The target is the plasmid stabilization system protein ParE, from Caulobacteraceae.

Target sequence: MPLAPLDLIYRREAVADLDNLFEYIAADRPRAAERFLLEIKRACEGLRWFPMIGRQLDPADDRVRVLTVRRRAAIKFFVHEGAVHILGISYWGRDLAAFFEGRQP

Starting binder sequence: MSLSEEEKIEELEIFIELMAQSLGEETKEIKKKKKGDPEEAAREIVELFKQYLKKFEIFVKELL

Backbone model:
């Protein structure tokens, strides 16, 4: 098992997902949006070291895996030829406004 | 590129969190696959821990 971290590649759709997620959260909480995107990007960097983390997304395609970040986002990825490919970022729950309404500082 | 002290602490925290999750998931898979052979499962888990420790050492050396 290789000890060196894999390469990391963001697919075009994943970059768009990150931009959309930032805009969605930043509408109400821009500092929280910045911190959350940083957590997602750092989790993606962690996949370089632990590419077998997470769960299989689709029984029909055993290469695609999902890593959950802070129970609020899911990173869809797969490993190919020494690289982790970030396929997409899904926002868990999609009603972030309701979630923040239920939590007060 | 030089990370600040604060950034290095954050990098370390996230790496440890992901390492612990990945290690826990892999140990569960070993227990599942080696059901009925606890001595073999234990040997495989020990080797897994050794590999994770080596990864951690490499990561820390690169970070610091």
């Amino acid at each position: 098992m290789p000890l060196a971290p894999l390469d990391l590649i963001y697919r075009r759709e994943a970059v768009a997902d990150l931009d959309n997620l930032f805009e969605y959260i930043a509408a109400d909480r821009p500092r929280a949006a910045e911190r959350f995107l940083l957590e997602i990007k750092r989790a993606c960097e962690g996949l370089r070291w632990f590419p077998m983390i997470g769960r299989q997304l689709d029984p029909a395609d055993d290469r695609v895996r999902v890593l959950t970040v802070r129970r609020r986002a899911a990173i869809k990825f797969f490993v190919h030829e020494g690289a982790v490919h970030i396929l997409g970022i899904s926002y868990w729950g999609r009603d972030l406004a309701a979630f923040f309404e239920g939590r007060q500082p | 590129m030089s990370l600040s002290e604060e950034e290095k602490i954050e990098e370390l925290e996230i790496f440890i969190e992901l390492m612990a999750q990945s290690l826990g998931e892999e140990t569960k898979e070993i227990k599942k696959k080696k059901k009925g052979d606890p001595e073999e499962a234990a040997r495989e888990i020990v080797e897994l821990f050794k590999q994770y420790l080596k990864k951690f050492e490499i990561f820390v050396k690169e970070l610091l």

All structures and outcomes described here were predicted by computation, and none was measured in an experiment.

## Variant 1: positions 17, 22 and 46

Changing the binder's glutamate 17 to serine, serine 22 to histidine and valine 46 to lysine greatly reduced predicted binding. Ser17 lost the glutamate's salt bridge to target Arg70. His22 kept the serine's packing against target Phe50 and Ile53 and also reached Met52, while position 46 had no lasting contact before or after. Either the lost charge pair or the bulkier histidine could have been responsible. The starting design remained the parent sequence.

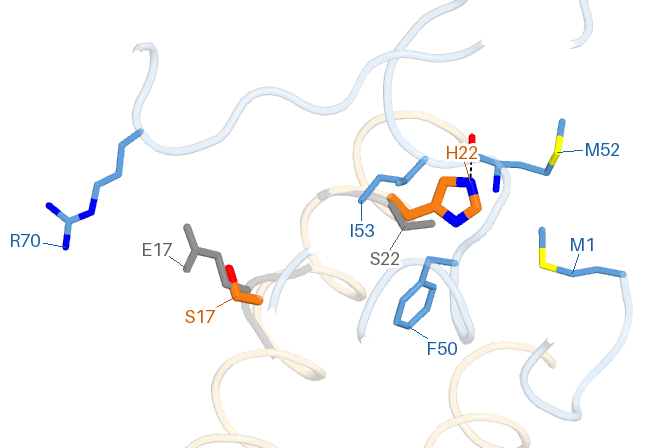
Serine 22 to histidine and glutamate 17 to serine, with old side chains gray, new ones orange, and target residues including Phe50, Met52, Ile53 and Arg70 blue. Here and below, any dashes link polar atoms that lie close in one sampled model; some don't hold up in repeat predictions, and the text doesn't count them.

## Variant 2: positions 25, 26 and 46

Substituting glutamate 25 to glutamine, glutamate 26 to methionine and valine 46 to lysine left predicted binding essentially unchanged. Binder Gln25 retained a hydrogen bond to the backbone of target Gly54 and added one to that of Met52. Binder Met26 packed against the same methionine, and binder Lys55 gained a hydrogen bond to the backbone of target Pro2. The added contacts brought no net benefit, and the parent sequence stayed.

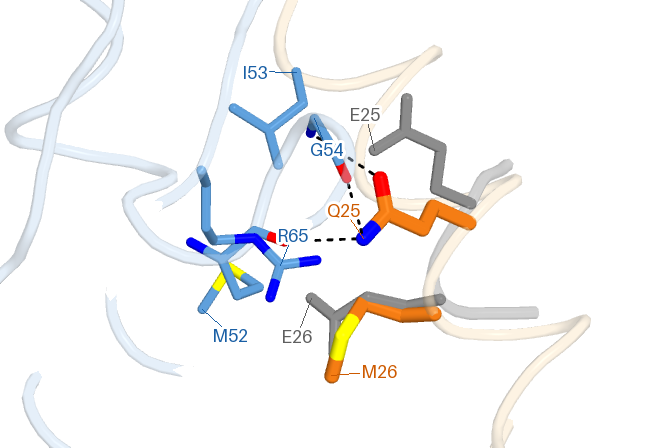
Glutamate 25 to glutamine and glutamate 26 to methionine, beside target Met52, Ile53 and Gly54.

## Variant 3: positions 7, 14 and 54

With glutamate 7 to alanine, isoleucine 14 to threonine and lysine 54 to glutamine, the modelled interface improved. Each position kept its partner: binder Ala7 grazed target Arg42, Thr14 packed against that arginine, and binder Gln54 lay against target Leu3. Binder Glu11 even lost its salt bridge to Arg42, so the contacts did not explain the gain. All three substitutions were carried into the new parent sequence.

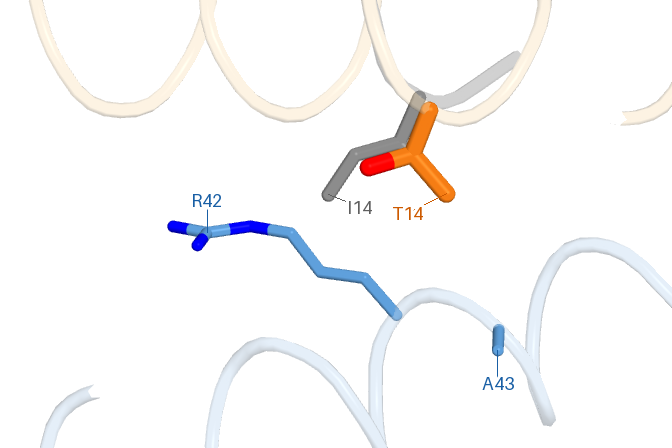
Isoleucine 14 to threonine, with target Arg42 and Ala43.

## Variant 4: positions 10 and 22

Predicted affinity fell sharply on changing glutamate 10 to glutamine and serine 22 to proline. Gln10 gave up both the packing and the salt bridge with target Arg42, and Pro22 held target Phe50 but not Ile53. Binder Thr14 and Leu18 also lost contacts. Proline lacks the backbone hydrogen that a helix uses for bonding, so it may have distorted the first helix. Neither substitution was kept.

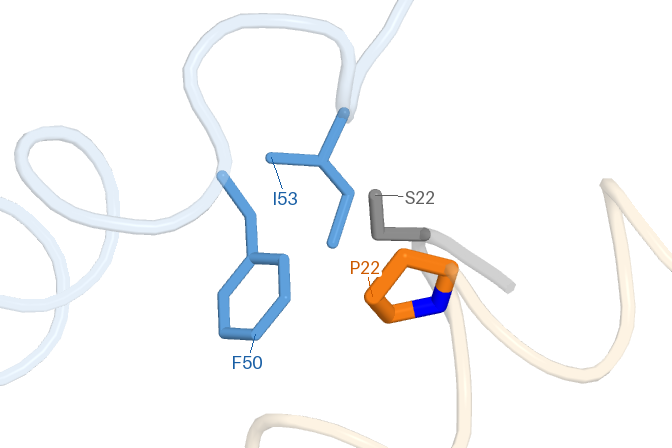
Serine 22 to proline, next to target Phe50 and Ile53.

## Variant 5: positions 19, 51 and 52

The variant combining methionine 19 to phenylalanine, glutamine 51 to phenylalanine and tyrosine 52 to isoleucine came out far behind in the prediction. Binder Phe19 and Ile52 still met target Phe50, although Ile52 lacked the tyrosine's contact with target Met1. Binder Phe51 covered target Met1, Pro2 and Leu3, a stretch the glutamine had only brushed. Reshaping two side chains around Phe50 may have spoiled their fit, and the variant was discarded.

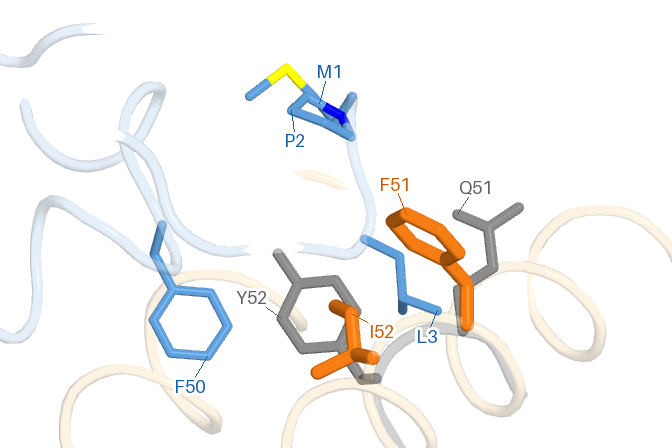
Glutamine 51 to phenylalanine and tyrosine 52 to isoleucine, with target Met1, Pro2, Leu3 and Phe50.

## Variant 6: positions 17 and 25

The modelled interface deteriorated markedly after glutamate 17 to proline and glutamate 25 to serine. Two polar links disappeared: the salt bridge from position 17 to target Arg70, and the hydrogen bond from position 25 to the backbone of target Gly54. Serine was probably too short to reach, and proline may also have strained the helix. The parent sequence was retained.

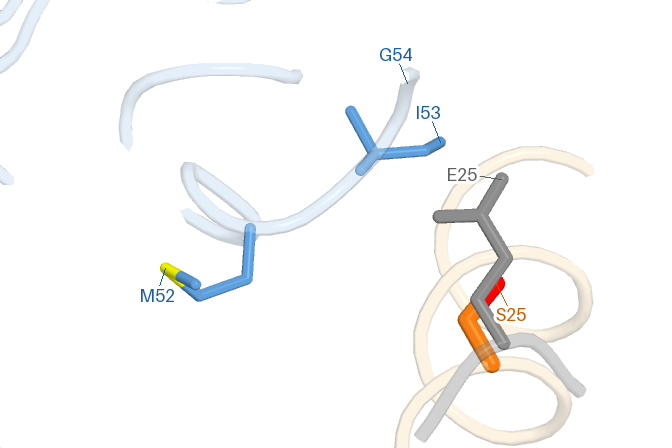
Glutamate 25 to serine, near target Met52, Ile53 and Gly54.

## Variant 7: positions 10 and 11

Together, glutamate 10 to alanine and glutamate 11 to serine were predicted to strengthen binding. Ala10 still packed against target Arg42, without the glutamate's salt bridge, and position 11 remained in marginal contact with it. An exposed charge pair competes with water and can contribute little, which may be why this one was dispensable, though no new contact accounted for the gain. This variant became the parent sequence.

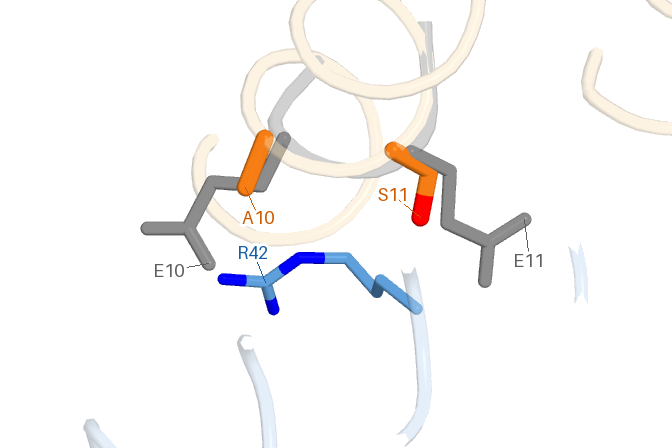
Glutamate 10 to alanine and glutamate 11 to serine, beside target Arg42.

## Variant 8: positions 22, 25 and 47

Serine 22 to histidine, glutamate 25 to glutamine and glutamate 47 to arginine brought a large fall in predicted affinity. Binder His22 and Gln25 both gained contact with target Met52, while position 47 stayed off the interface. Since Gln25 had been tolerated in variant 2, suspicion fell more on the histidine, which had also appeared in variant 1. Nothing was carried forward.

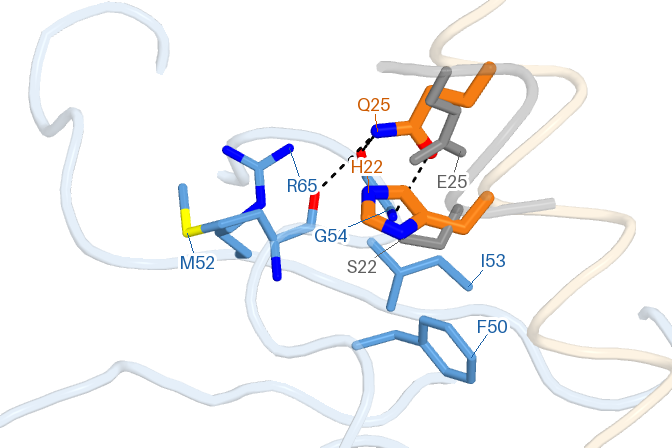
Glutamate 25 to glutamine and serine 22 to histidine, with target Phe50, Met52, Ile53 and Gly54.

## Variant 9: positions 25 and 51

Glutamate 25 to glutamine paired with glutamine 51 to asparagine came out about level in the prediction. Gln25 again bonded to the backbones of target Met52 and Gly54, and Asn51 turned a glancing contact with target Met1 into packing and a backbone hydrogen bond. Binder Leu18, however, lost contact with target Phe50, possibly offsetting these additions. The parent sequence did not change.

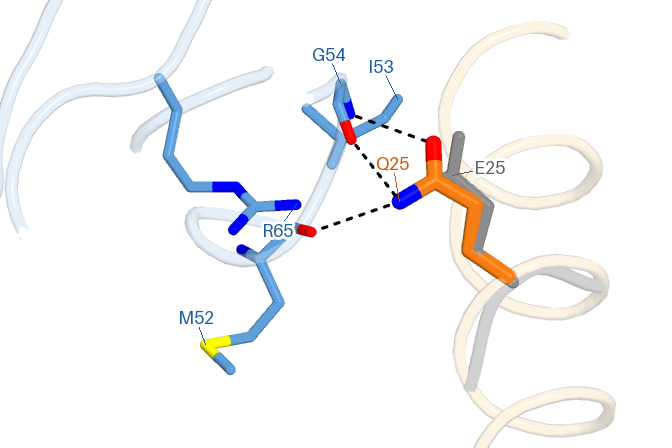
Glutamate 25 to glutamine, alongside target Met52, Ile53 and Gly54.

## Variant 10: positions 5, 22 and 47

Predicted binding was reduced by the combination of glutamate 5 to proline, serine 22 to histidine and glutamate 47 to arginine. Positions 5 and 47 made no stable target contact in either form. His22 added both packing and a backbone hydrogen bond with target Met52, but the ring may have cost more to accommodate than these contacts returned. The variant was set aside.

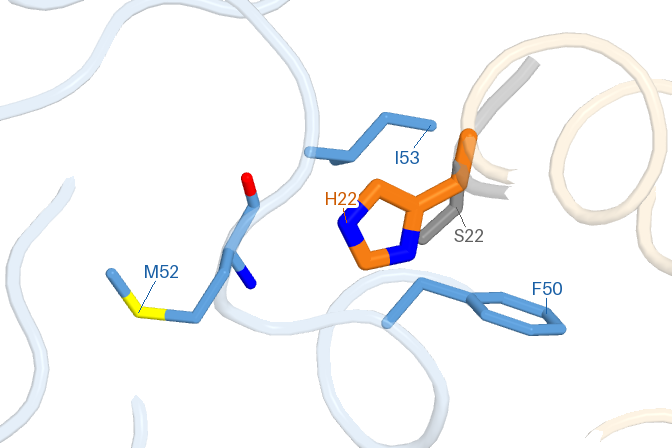
Serine 22 to histidine, with target Phe50, Met52 and Ile53.

## Variant 11: positions 7, 25 and 51

Predicted affinity held roughly steady with alanine 7 to glutamate, glutamate 25 to glutamine and glutamine 51 to asparagine. Binder Gln25 and Asn51 made much the same contacts as in variant 9, and neither residue at position 7 engaged the target. Because the two variants differed only there, position 7 appeared to matter little in this background. The substitutions were not adopted.

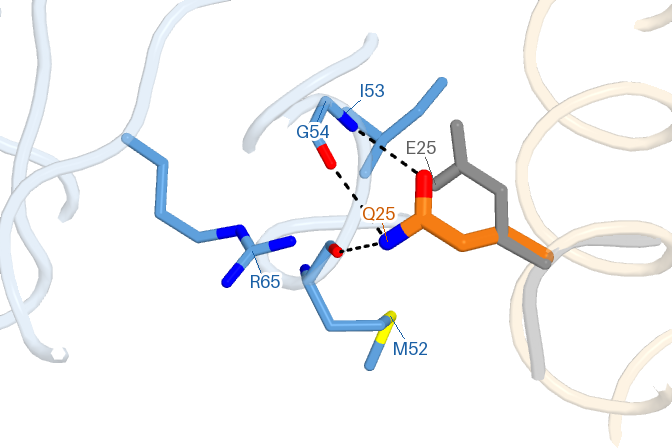
Glutamate 25 to glutamine, near target Met52, Ile53, Gly54 and Arg65.

## Variant 12: positions 17 and 22

The pair glutamate 17 to serine and serine 22 to histidine was predicted to weaken binding. In this parent sequence Glu17 only skimmed target Arg70, so serine had little contact to lose. His22 again reached target Met52, while binder Leu18 lost touch with target Ala43. This suggested that the larger side chain altered the seating of the helix. The pair was dropped.

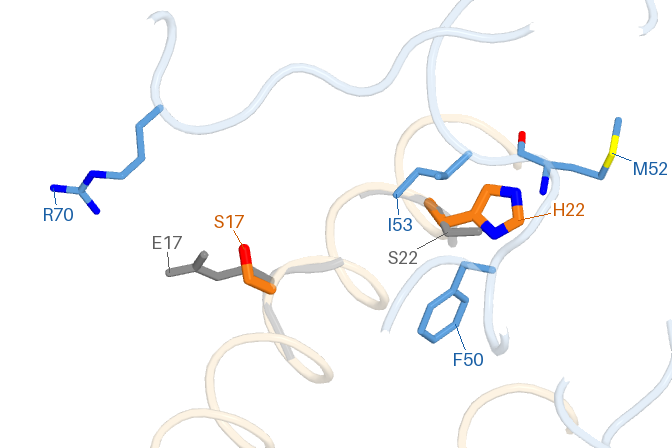
Serine 22 to histidine and glutamate 17 to serine, with target Phe50, Met52, Ile53 and Arg70.

## Variant 13: positions 22, 25 and 62

After serine 22 to histidine, glutamate 25 to glutamine and glutamate 62 to arginine, the modelled interface deteriorated severely. Binder Arg62 rested against target Pro5 and Trp49, where the glutamate had hardly reached the tryptophan. Binder His22 and Gln25 both engaged target Met52, but binder Leu18 again lost target Ala43. Extra contacts at the edge apparently could not make up for a poorer central fit, and the parent sequence stood.

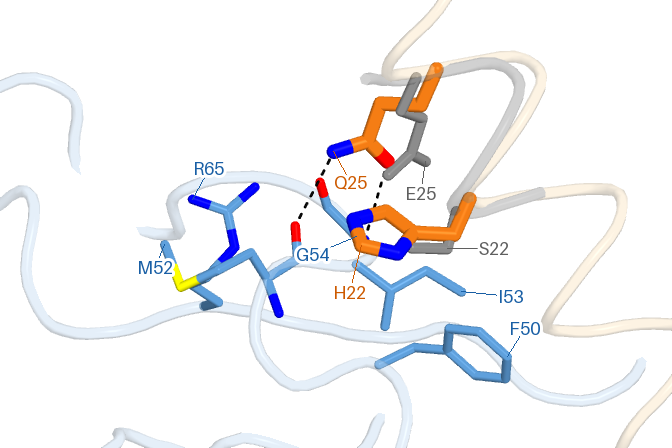
Glutamate 25 to glutamine and serine 22 to histidine, beside target Phe50, Met52, Ile53 and Gly54.

## Variant 14: positions 13, 22 and 25

A variant with glutamate 13 to lysine, serine 22 to histidine and glutamate 25 to glutamine came out behind in the prediction. Lys13 replaced a negative charge near target Arg70 with a positive one, probably adding repulsion. His22 reached target Met52 as before, binder Leu18 lost target Ala43, and binder Lys55 stopped packing against target Trp49. The effects of charge and size could not be separated, and none of the substitutions was kept.

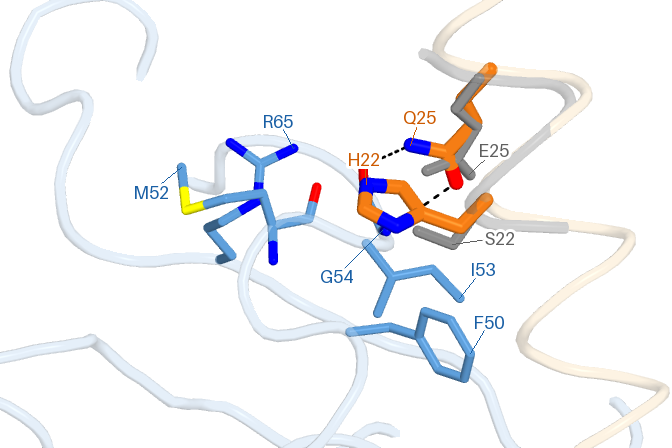
Serine 22 to histidine and glutamate 25 to glutamine, near target Phe50, Met52, Ile53 and Gly54.

## Variant 15: positions 10 and 15

Alanine 10 to tyrosine with phenylalanine 15 to glutamate drastically reduced predicted binding. Previously Ala10 had lain against target Arg42, and Phe15 against target Trp49 and Phe50. The variant could not be placed reliably on the target, so its contacts were unknown. Putting a charge against two aromatic rings was a likely cause, although the bulky tyrosine may have contributed. The variant was discarded.

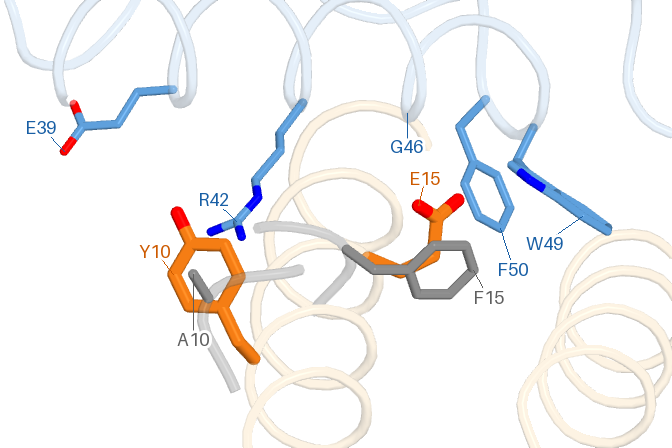
Phenylalanine 15 to glutamate and alanine 10 to tyrosine, with target Arg42, Trp49 and Phe50.

## Variant 16: positions 25 and 55

With glutamate 25 to valine and lysine 55 to tryptophan, predicted affinity fell. The nonpolar Val25 could not keep the hydrogen bond to target Gly54. Binder Trp55 packed against target Trp49 and Phe50, but lost the lysine's contact with target Leu3 and its hydrogen bond to the Trp49 backbone. Binder Leu18 and Gln21 also lost packing. Added aromatic surface seemed a poor exchange for these contacts, and the parent sequence was retained.

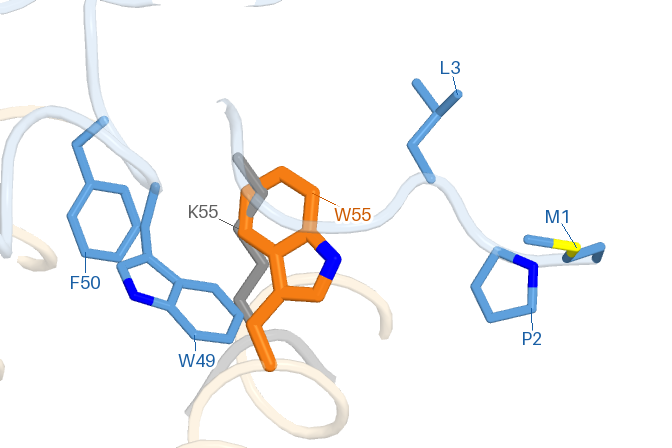
Lysine 55 to tryptophan, beside target Leu3, Trp49 and Phe50.

## The final design and what the target favored

The best design was variant 7, which came out far ahead of the start in the prediction. It carried glutamate 7 to alanine, glutamate 10 to alanine, glutamate 11 to serine, isoleucine 14 to threonine and lysine 54 to glutamine.

Final binder sequence: MSLSEEAKIASLETFIELMAQSLGEETKEIKKKKKGDPEEAAREIVELFKQYLQKFEIFVKELL

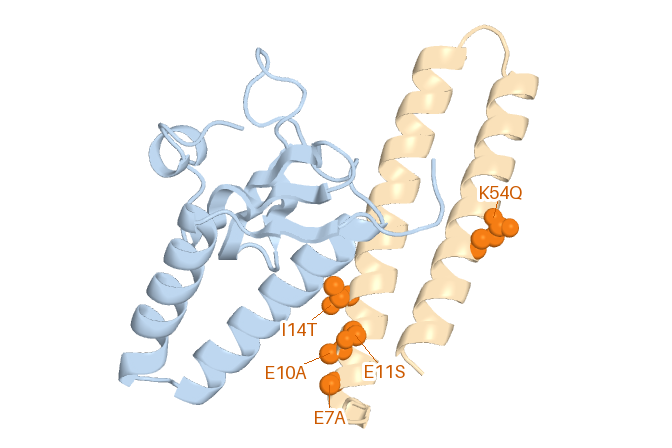
The whole final complex, with the target pale blue, the binder pale orange and the side chains that differ from the start as orange spheres.

The predictions favored a binder that covered target Trp49, Phe50 and Ile53 with a largely hydrophobic face built from two helices. The first supplied Phe15, Leu18 and Met19, supported by Gln21, and the second supplied Tyr52, Ile58 and Phe59. Around this core, the best design kept Lys55 bonded to the backbone of target Trp49, with binder Gln54 against target Leu3. At binder position 25, glutamate and glutamine both reached the backbone of target Gly54 and appeared to serve about equally. Near target Arg42, the predictions favored a set of small, uncharged binder residues, Ala10, Ser11 and Thr14, even at the expense of salt bridges.

The predictions also favored keeping a small serine at binder position 22: every variant with histidine there did worse despite its extra contacts, although that substitution was never tested alone. Other features to avoid, likewise seen only in combination, were proline at binder position 17 or 22, a negative charge at 15, a positive charge beside target Arg70, and tryptophan at binder position 55.